How does a small protein grip a surface where oily and charged side chains lie close together? Covering nonpolar groups is usually favorable, but a charge that loses its water needs a partner in return. That is the problem at this site on chloramphenicol phosphotransferase from Bacillota.

The target sequence: MKEQVILLNGPSSSGKSTLAKALQNLINTEAHKRCIVVSIDDFMKLSQTETIYEDDVFEISGDMCAKALELLEAGFDIIIDHVITSERIFNQLVGSLSSFSLRKVRITCPLDILKRRELKRGDRCVGSAEASAEYLFPKEGYDLVVDTGGQSPEENARLIFTSFFD

The starting design, an 89-residue helical minibinder: MSEEEEKKYLKLLAQKGWAMVYSIITGLPPSPPKPNSEEGLKEQLKVLEEVIKEVEENPDVKEALEKRYGKPVLKKIKRMAELVKEALA

In silico complex, binder last:
């Protein structure tokens, strides 16, 4: 079975972006697809305001979903790299992409590893990894759960690939 | 500074603190400069404590914040202040 949209949802500093790139490469080389990573981070960087609120993230995430839909309609497959901590942002994503097959992957990482990665990267507020892990939405209903603490991005990309592609 | 202008300033300060809290929760850019430095952590703690005080002392502010960001907002802000304190220790 071939999936048109793969959502990677996980806490800050869990290695989602590295995993997304590994998965994109694997899909494009081995399944011969035109897969594009769409990351909420890129859309947040385009924000015109210094201050970001949940309403702003809801709007920005909506813009991300609109771009993903445009790419899907143009024949691309999509990997979404997101940190969803709001039910309405999750519902917006699922609703926006309802015409396409969607698989949801939860990214987990042991808290001590998340904290070390957060400190090492140095460009995020202390506590983001713990908070985003605690408030990640939804709590259940994922098609696959992968852990980045014990496996490399390439190993996790392979696991996702074999689970959703033949 | 008039009383009305001071209230506007305090309201803006509360919104600024909430933006920092939301950046922490999501881990999304833009983030404050050097957020895990000693200076950055002290600034974060100061803002979080100011927001907590404003919310606890002003039911109208609390109601507005809860309407915008959800009912557990104060508990989330307090947890974040605890995490910043732990990082400073």
């Amino acid at each position: 079975m071939k999936e048109q949209v793969i959502l990677l949802n996980g806490p800050s500093s869990s290695g989602k972006s590295t995993l997304a790139k590994a998965l994109q490469n694997l899909i494009n080389t081995e399944a011969h697809k035109r897969c594009i990573v769409v990351s909420i981070d890129d859309f947040m960087k385009l924000s015109q305001t210094e201050t970001i609120y949940e309403d702003d993230v809801f709007e920005i995430s909506g813009d991300m979903c609109a771009k993903a839909l445009e790419l899907l309609e143009a024949g691309f497959d999509i990997i979404i790299d997101h940190v969803i901590t709001s039910e309405r942002i999750f519902n917006q994503l699922v609703g926006s992409l309802s015409s396409f097959s969607l698989r949801k992957v939860r990214i987990t990482c042991p808290l001590d590893i998340l904290k070390r990665r957060e400190l090492k990267r140095g460009d995020r507020c202390v506590g983001s990894a713990e908070a985003s892990a605690e408030y990640l939405f939804p709590k259940e209903g994922y098609d696959l759960v992968v852990d980045t603490g014990g496996q490399s991005p390439e190993e996790n990309a392979r696991l996702i690939f074999t689970s959703f592609f033949d | 500074m008039s009383e009305e202008e001071e209230k506007k300033y305090l309201k803006l300060l509360a919104q600024k603190g909430w933006a920092m809290v939301y950046s922490i929760i999501t881990g999304l850019p833009p983030s404050p400069p050097k957020p895990n430095s000693e200076e950055g952590l002290k600034e974060q703690l100061k803002v979080l404590e100011e927001v907590i005080k404003e919310v606890e002392e002003n039911p109208d502010v609390k109601e507005a914040l809860e309407k915008r960001y959800g009912k557990p907002v104060l508990k989330k802000i307090k947890r974040m202040a605890e995490l910043v304190k732990e990082a400073l220790a």

All structures and outcomes here come from computation, not from experiment. Each trial makes one or more substitutions in the parent, meaning the best binder so far, and is judged against it.

## I24, L28 and R68

Binder I24 rests on target C125 and makes a backbone hydrogen bond to S128. Binder L28 lies against target M44 and V83, and binder R68 pairs with target D55. How would you rate I24→N, L28→Q and R68→L together?

Harmful, the prediction says. No reliable bound arrangement emerges. Turning nonpolar contacts polar while removing a salt bridge is plausibly costly, but we cannot divide the blame.

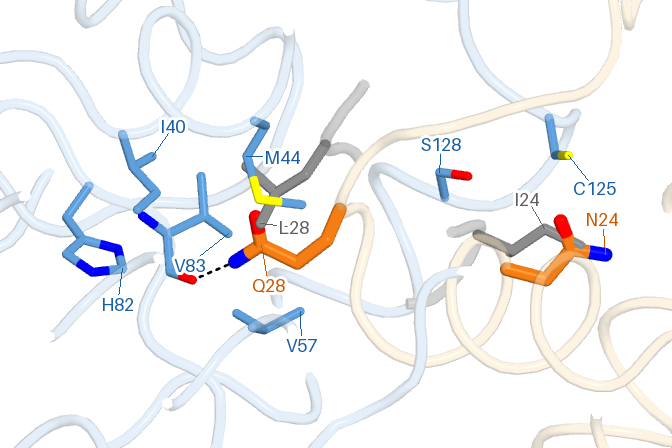
L28→Q and I24→N near target M44, V83, C125 and S128, with old side chains gray, new ones orange and target residues blue. Dashes in these pictures mark polar contacts in a single prediction; the text counts only contacts that most of the models share.

## L28

Take binder L28 alone, against target M44 and V83. Is binding impaired by L28→I?

Yes, it is predicted to be, and the binder cannot be placed with confidence. Isoleucine is just as oily but branches nearer the backbone, which suggests that shape matters here.

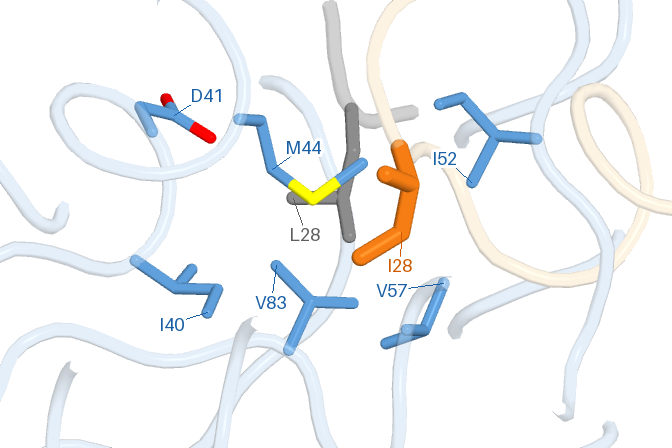
L28→I beside target I40, M44 and V83.

## I24 and T26

Binder I24 meets target C125 and S128, while binder T26 only grazes target V83 and T85. Is I24→Q with T26→Q harmful or helpful?

Harmful, apparently, with no convincing complex predicted. Both variants with a polar residue at 24 fare worse, hinting at a nonpolar preference, although neither isolates that position.

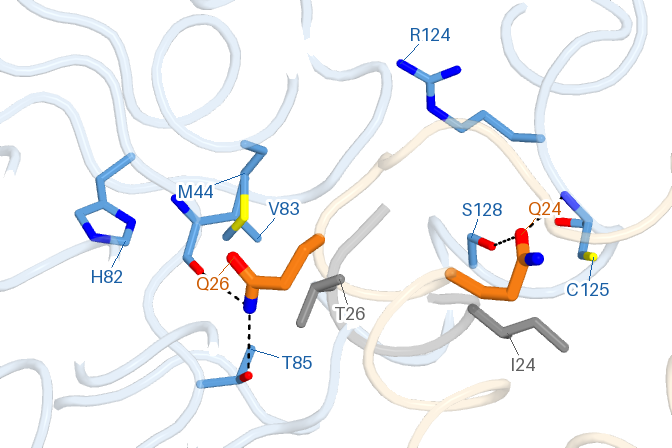
I24→Q and T26→Q near target V83, T85, C125 and S128.

## L28 again

Return to the binder's leucine beside target M44 and V83. Would L28→R make the binder better?

Probably not; it looks worse, and its modelled position is uncertain. A charge should suit this oily patch poorly. With glutamine and isoleucine also in losing variants, the site seems to favor both leucine's chemistry and its shape.

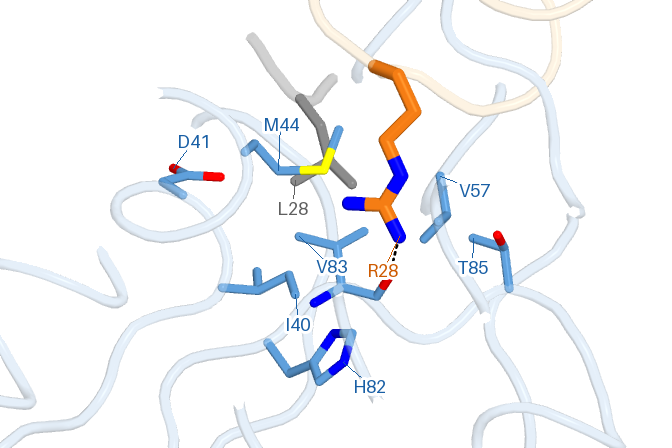
L28→R near target I40, D41, M44 and V83.

## K76

In the binder's fourth helix, K76 leans on target Y135. Assume we introduce K76→R. Is binding predicted to drop?

No, it is predicted to rise. R76 keeps that contact, adds packing against target A131 and E134, and forms salt bridges with E130 and E134. Arginine's broad charged tip probably engages these acids better than lysine's does. This variant replaces the starting design as parent.

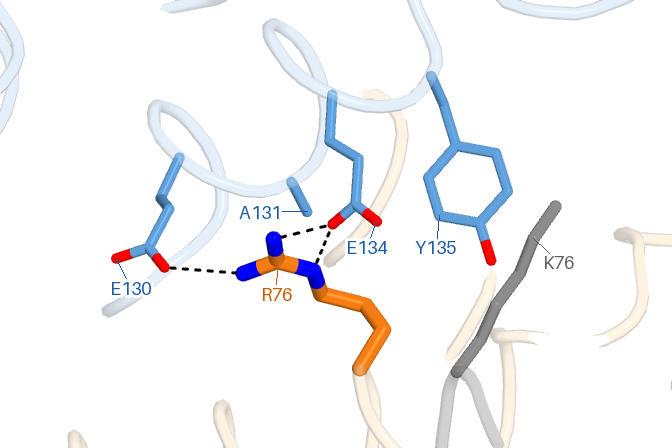
K76→R with target E130, A131, E134 and Y135.

## Y22

From the binder's first helix, Y22 touches target Y53, E54 and V57. Is the Y22→L variant an improvement over the parent?

No, it is predicted to be on par, so the parent stays. L22 meets target I52, Y53 and E54, while binder I24 loses its backbone hydrogen bond to target S128. Leucine seems to supply enough packing without a ring or hydroxyl.

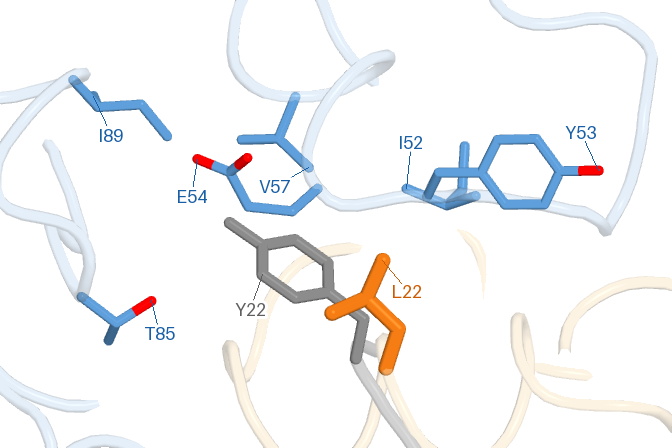
Y22→L among target I52, Y53, E54 and V57.

## K16 and A87

Binder K16, in the first helix, has no lasting target contact, and binder A87, in the fourth, just brushes target V126. How would you rate K16→I with A87→L?

Most likely harmful, and the modelled complex is unreliable. Leucine might crowd the target, or either substitution might disturb the binder's fold, but the contacts do not settle it.

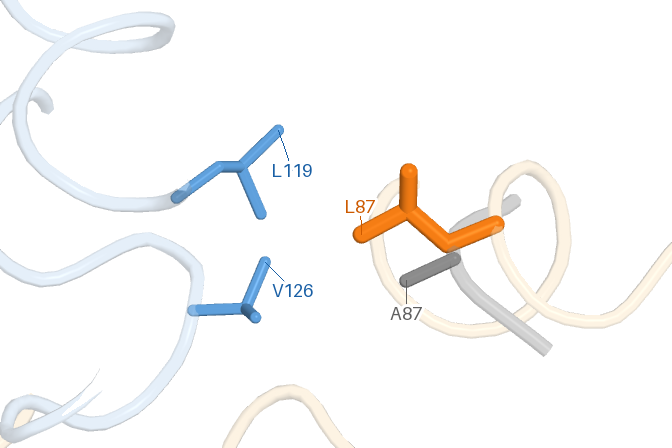
A87→L near target L119 and V126.

## N36 and V73

In the binder's loop, N36 hydrogen-bonds to the backbone of target L119 and touches G122. Binder V73, in the fourth helix, skims target Y135. Is binding impaired by N36→Q with V73→I?

Not at all; predicted binding is enhanced, and both substitutions carry forward. Q36 hydrogen-bonds to the backbone of target E118 and R124 and nestles against L119, G122 and V126. Binder I73 remains marginal. Glutamine's longer reach is a plausible explanation, though it is not tested alone.

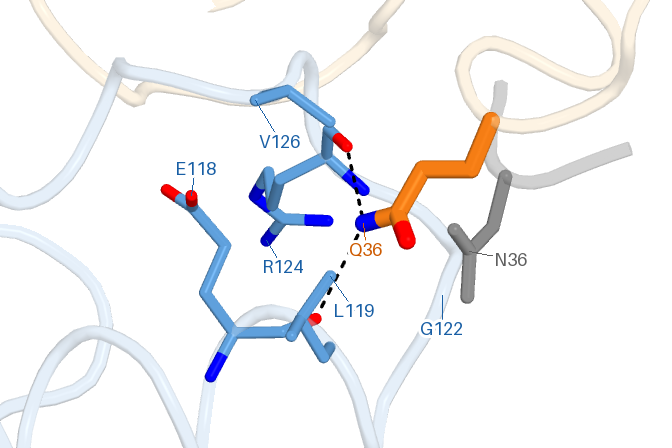
N36→Q with target E118, L119, G122, R124 and V126.

## A19, Q36 and Y69

Binder A19 sits against target T51 and Y53, binder Q36 holds the target backbone at E118 and R124, and binder Y69 hydrogen-bonds to target E54. Is combining A19→S, Q36→E and Y69→R harmful or helpful?

Very harmful, by prediction, leaving no trustworthy complex to inspect. Charged glutamate cannot donate hydrogen bonds to backbone carbonyls as glutamine can. That may contribute, but so may the other substitutions.

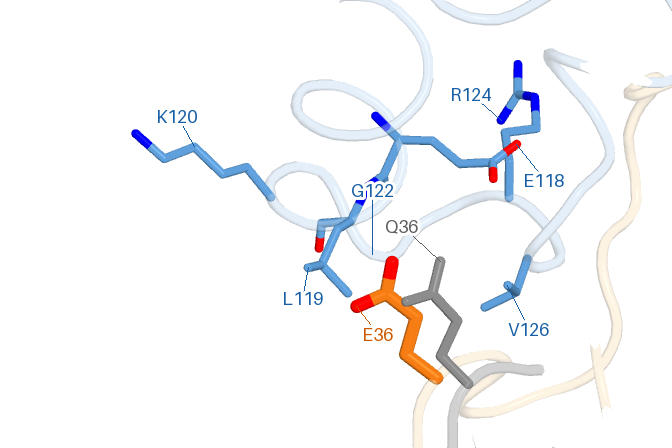
Q36→E near target E118, L119, G122 and R124.

## R68

In the binder's third helix, R68 forms salt bridges with target E54 and D55 and lies near the positive target R88. Would R68→S make the binder better?

Probably not; predicted binding looks unchanged, and the parent keeps arginine. S68 makes no persistent contact. Perhaps losing the attraction is offset by losing the repulsion.

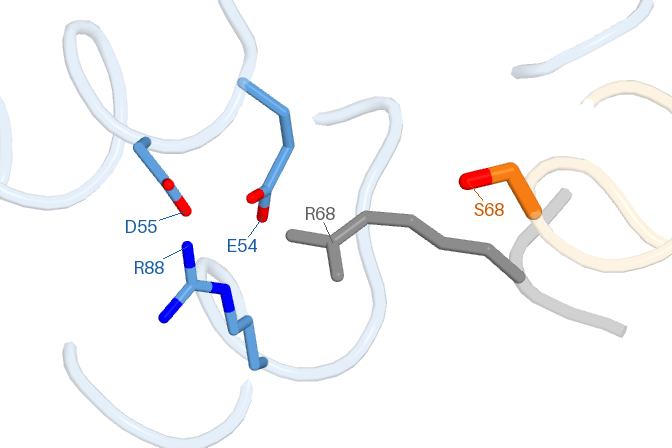
R68→S with target E54, D55 and R88.

## P30

The binder's loop residue P30 rests on target I52. Suppose we make P30→A. Is binding predicted to drop?

Yes, it is. Alanine still touches target I52, so the contacts do not explain the loss. Proline restricts the backbone and may hold this loop in a useful shape.

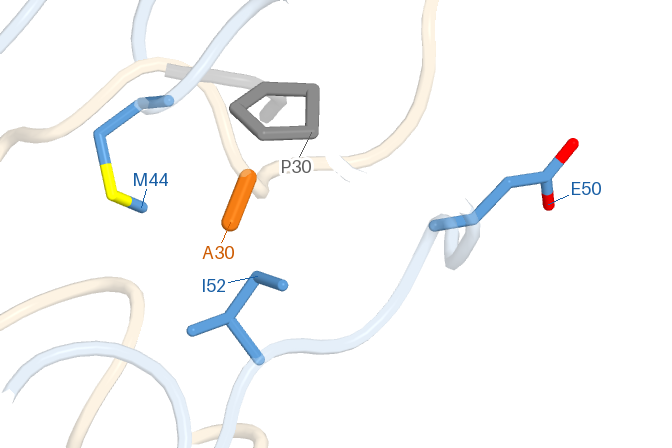
P30→A near target M44, E50 and I52.

## T26

At the end of the binder's first helix, T26 lightly touches target V83, T85 and S132. Is the T26→S variant an improvement over the parent?

Yes, a predicted improvement, and it becomes the parent. S26 grazes the same residues, while binder I25 loses a backbone hydrogen bond with target S132 and binder Q44 leaves target C125. These contacts do not account for the gain. A smaller residue may fit more easily, consistent with the earlier loss for the pair containing T26→Q.

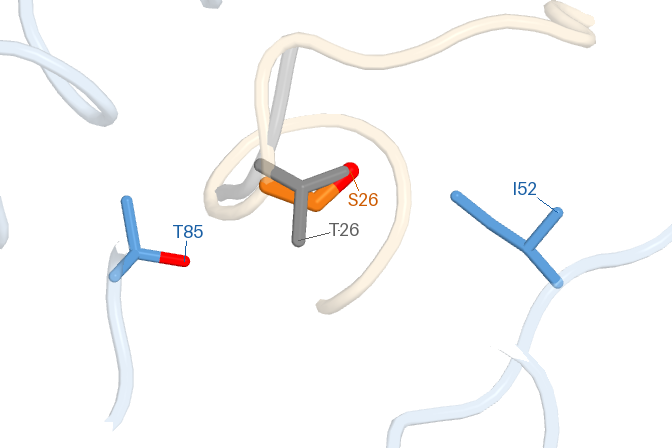
T26→S near target I52 and T85.

## P30 and R76

Binder P30 touches target I52, and binder R76 now pairs with target E134. How would you rate P30→W with R76→L?

Harmful, most likely. Yet in the model W30 spreads over target E50, T51 and I52, and L76 meets target A131 and Y135. Binder A19 and M80 also gain contacts, with target T51 and G127 respectively. Extra packing apparently cannot repay the loss of proline's stiffness, the salt bridge, or both.

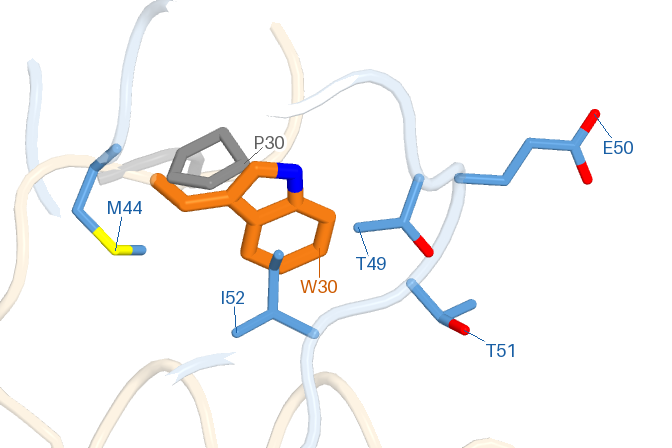
P30→W beside target E50, T51 and I52.

## P32, Q36 and V47

Binder P32 lies on target C125, and binder Q36 bonds to the target backbone at E118 and R124. Binder V47, in the second helix, has no regular target contact. Is binding impaired by P32→M, Q36→H and V47→I?

No, it is predicted to strengthen, and all three carry forward. H36 retains the bond to target R124 and the packing against L119, G122 and V126, while M32 and I47 make no sustained target contact. Elsewhere, binder W18 and S31 gain hydrogen bonds to target E54 and the E50 backbone respectively, and binder P30 meets target R124. Binder A14 and Y22 let go of target Y53. The interface may be settling differently, with no single substitution to credit.

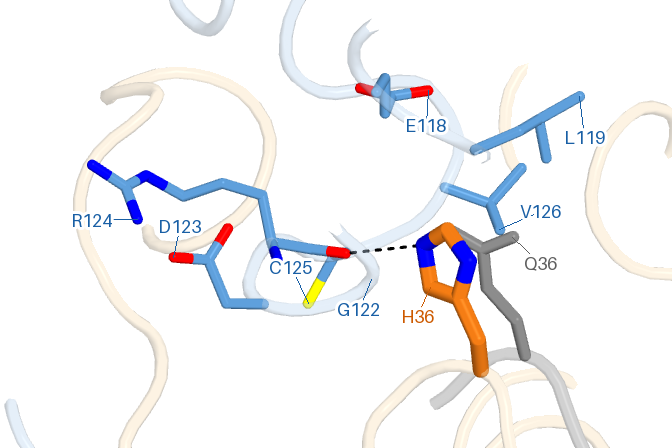
Q36→H with target L119, G122, R124 and V126.

## Y22 and S31

Binder Y22 lies against target E54 and V57. Binder S31 hydrogen-bonds to the backbone of target E50 and touches I52. Is Y22→F with S31→Y harmful or helpful?

Strongly harmful, the prediction says. F22 keeps its packing and adds target Y53, but Y31 touches target E50 without the hydrogen bond. Binder W18 also loses its bond to target E54, amid other packing shifts. Since leucine at 22 is tolerated without a hydroxyl in an earlier parent, suspicion falls on the bulk at 31, though this pair cannot prove it.

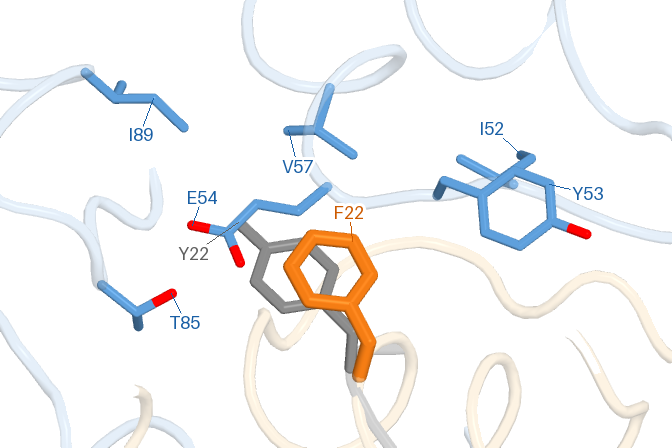
Y22→F among target Y53, E54 and V57.

## What does this target want?

The best design comes from the P32→M, Q36→H and V47→I trial and inherits T26→S, V73→I and K76→R. It is predicted to bind far better than the start, with a confidently modelled interface.

Its sequence: MSEEEEKKYLKLLAQKGWAMVYSIISGLPPSMPKPHSEEGLKEQLKILEEVIKEVEENPDVKEALEKRYGKPILKRIKRMAELVKEALA

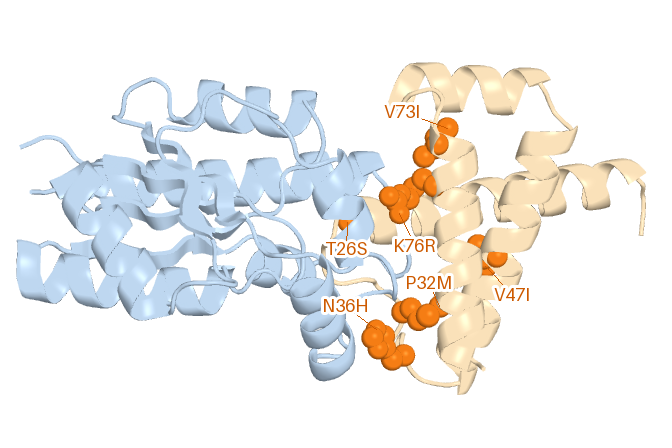
The final complex, with the target pale blue, the binder pale orange and side chains that differ from the start as orange spheres.

The predictions favor a closely fitted binder loop: leucine at 28 against target I40, M44 and V83, proline at 30, and probably a small hydrogen-bonding residue at 31. At binder position 36, the better designs carry glutamine or histidine, able to donate a hydrogen bond to the target backbone at R124.

In the binder's helices, they favor arginine at 76 facing target E130 and E134, serine at 26 and, less certainly, a nonpolar residue at 24. Position 22 accepts leucine, and 68 can give up its salt bridges.

They disfavor charge or altered branching at 28, replacing the proline at 30 and, tentatively, an acid at 36 or bulk at 31. Above all, they favor side chains matched to their neighbors in shape and chemistry over ones that merely touch more of the target.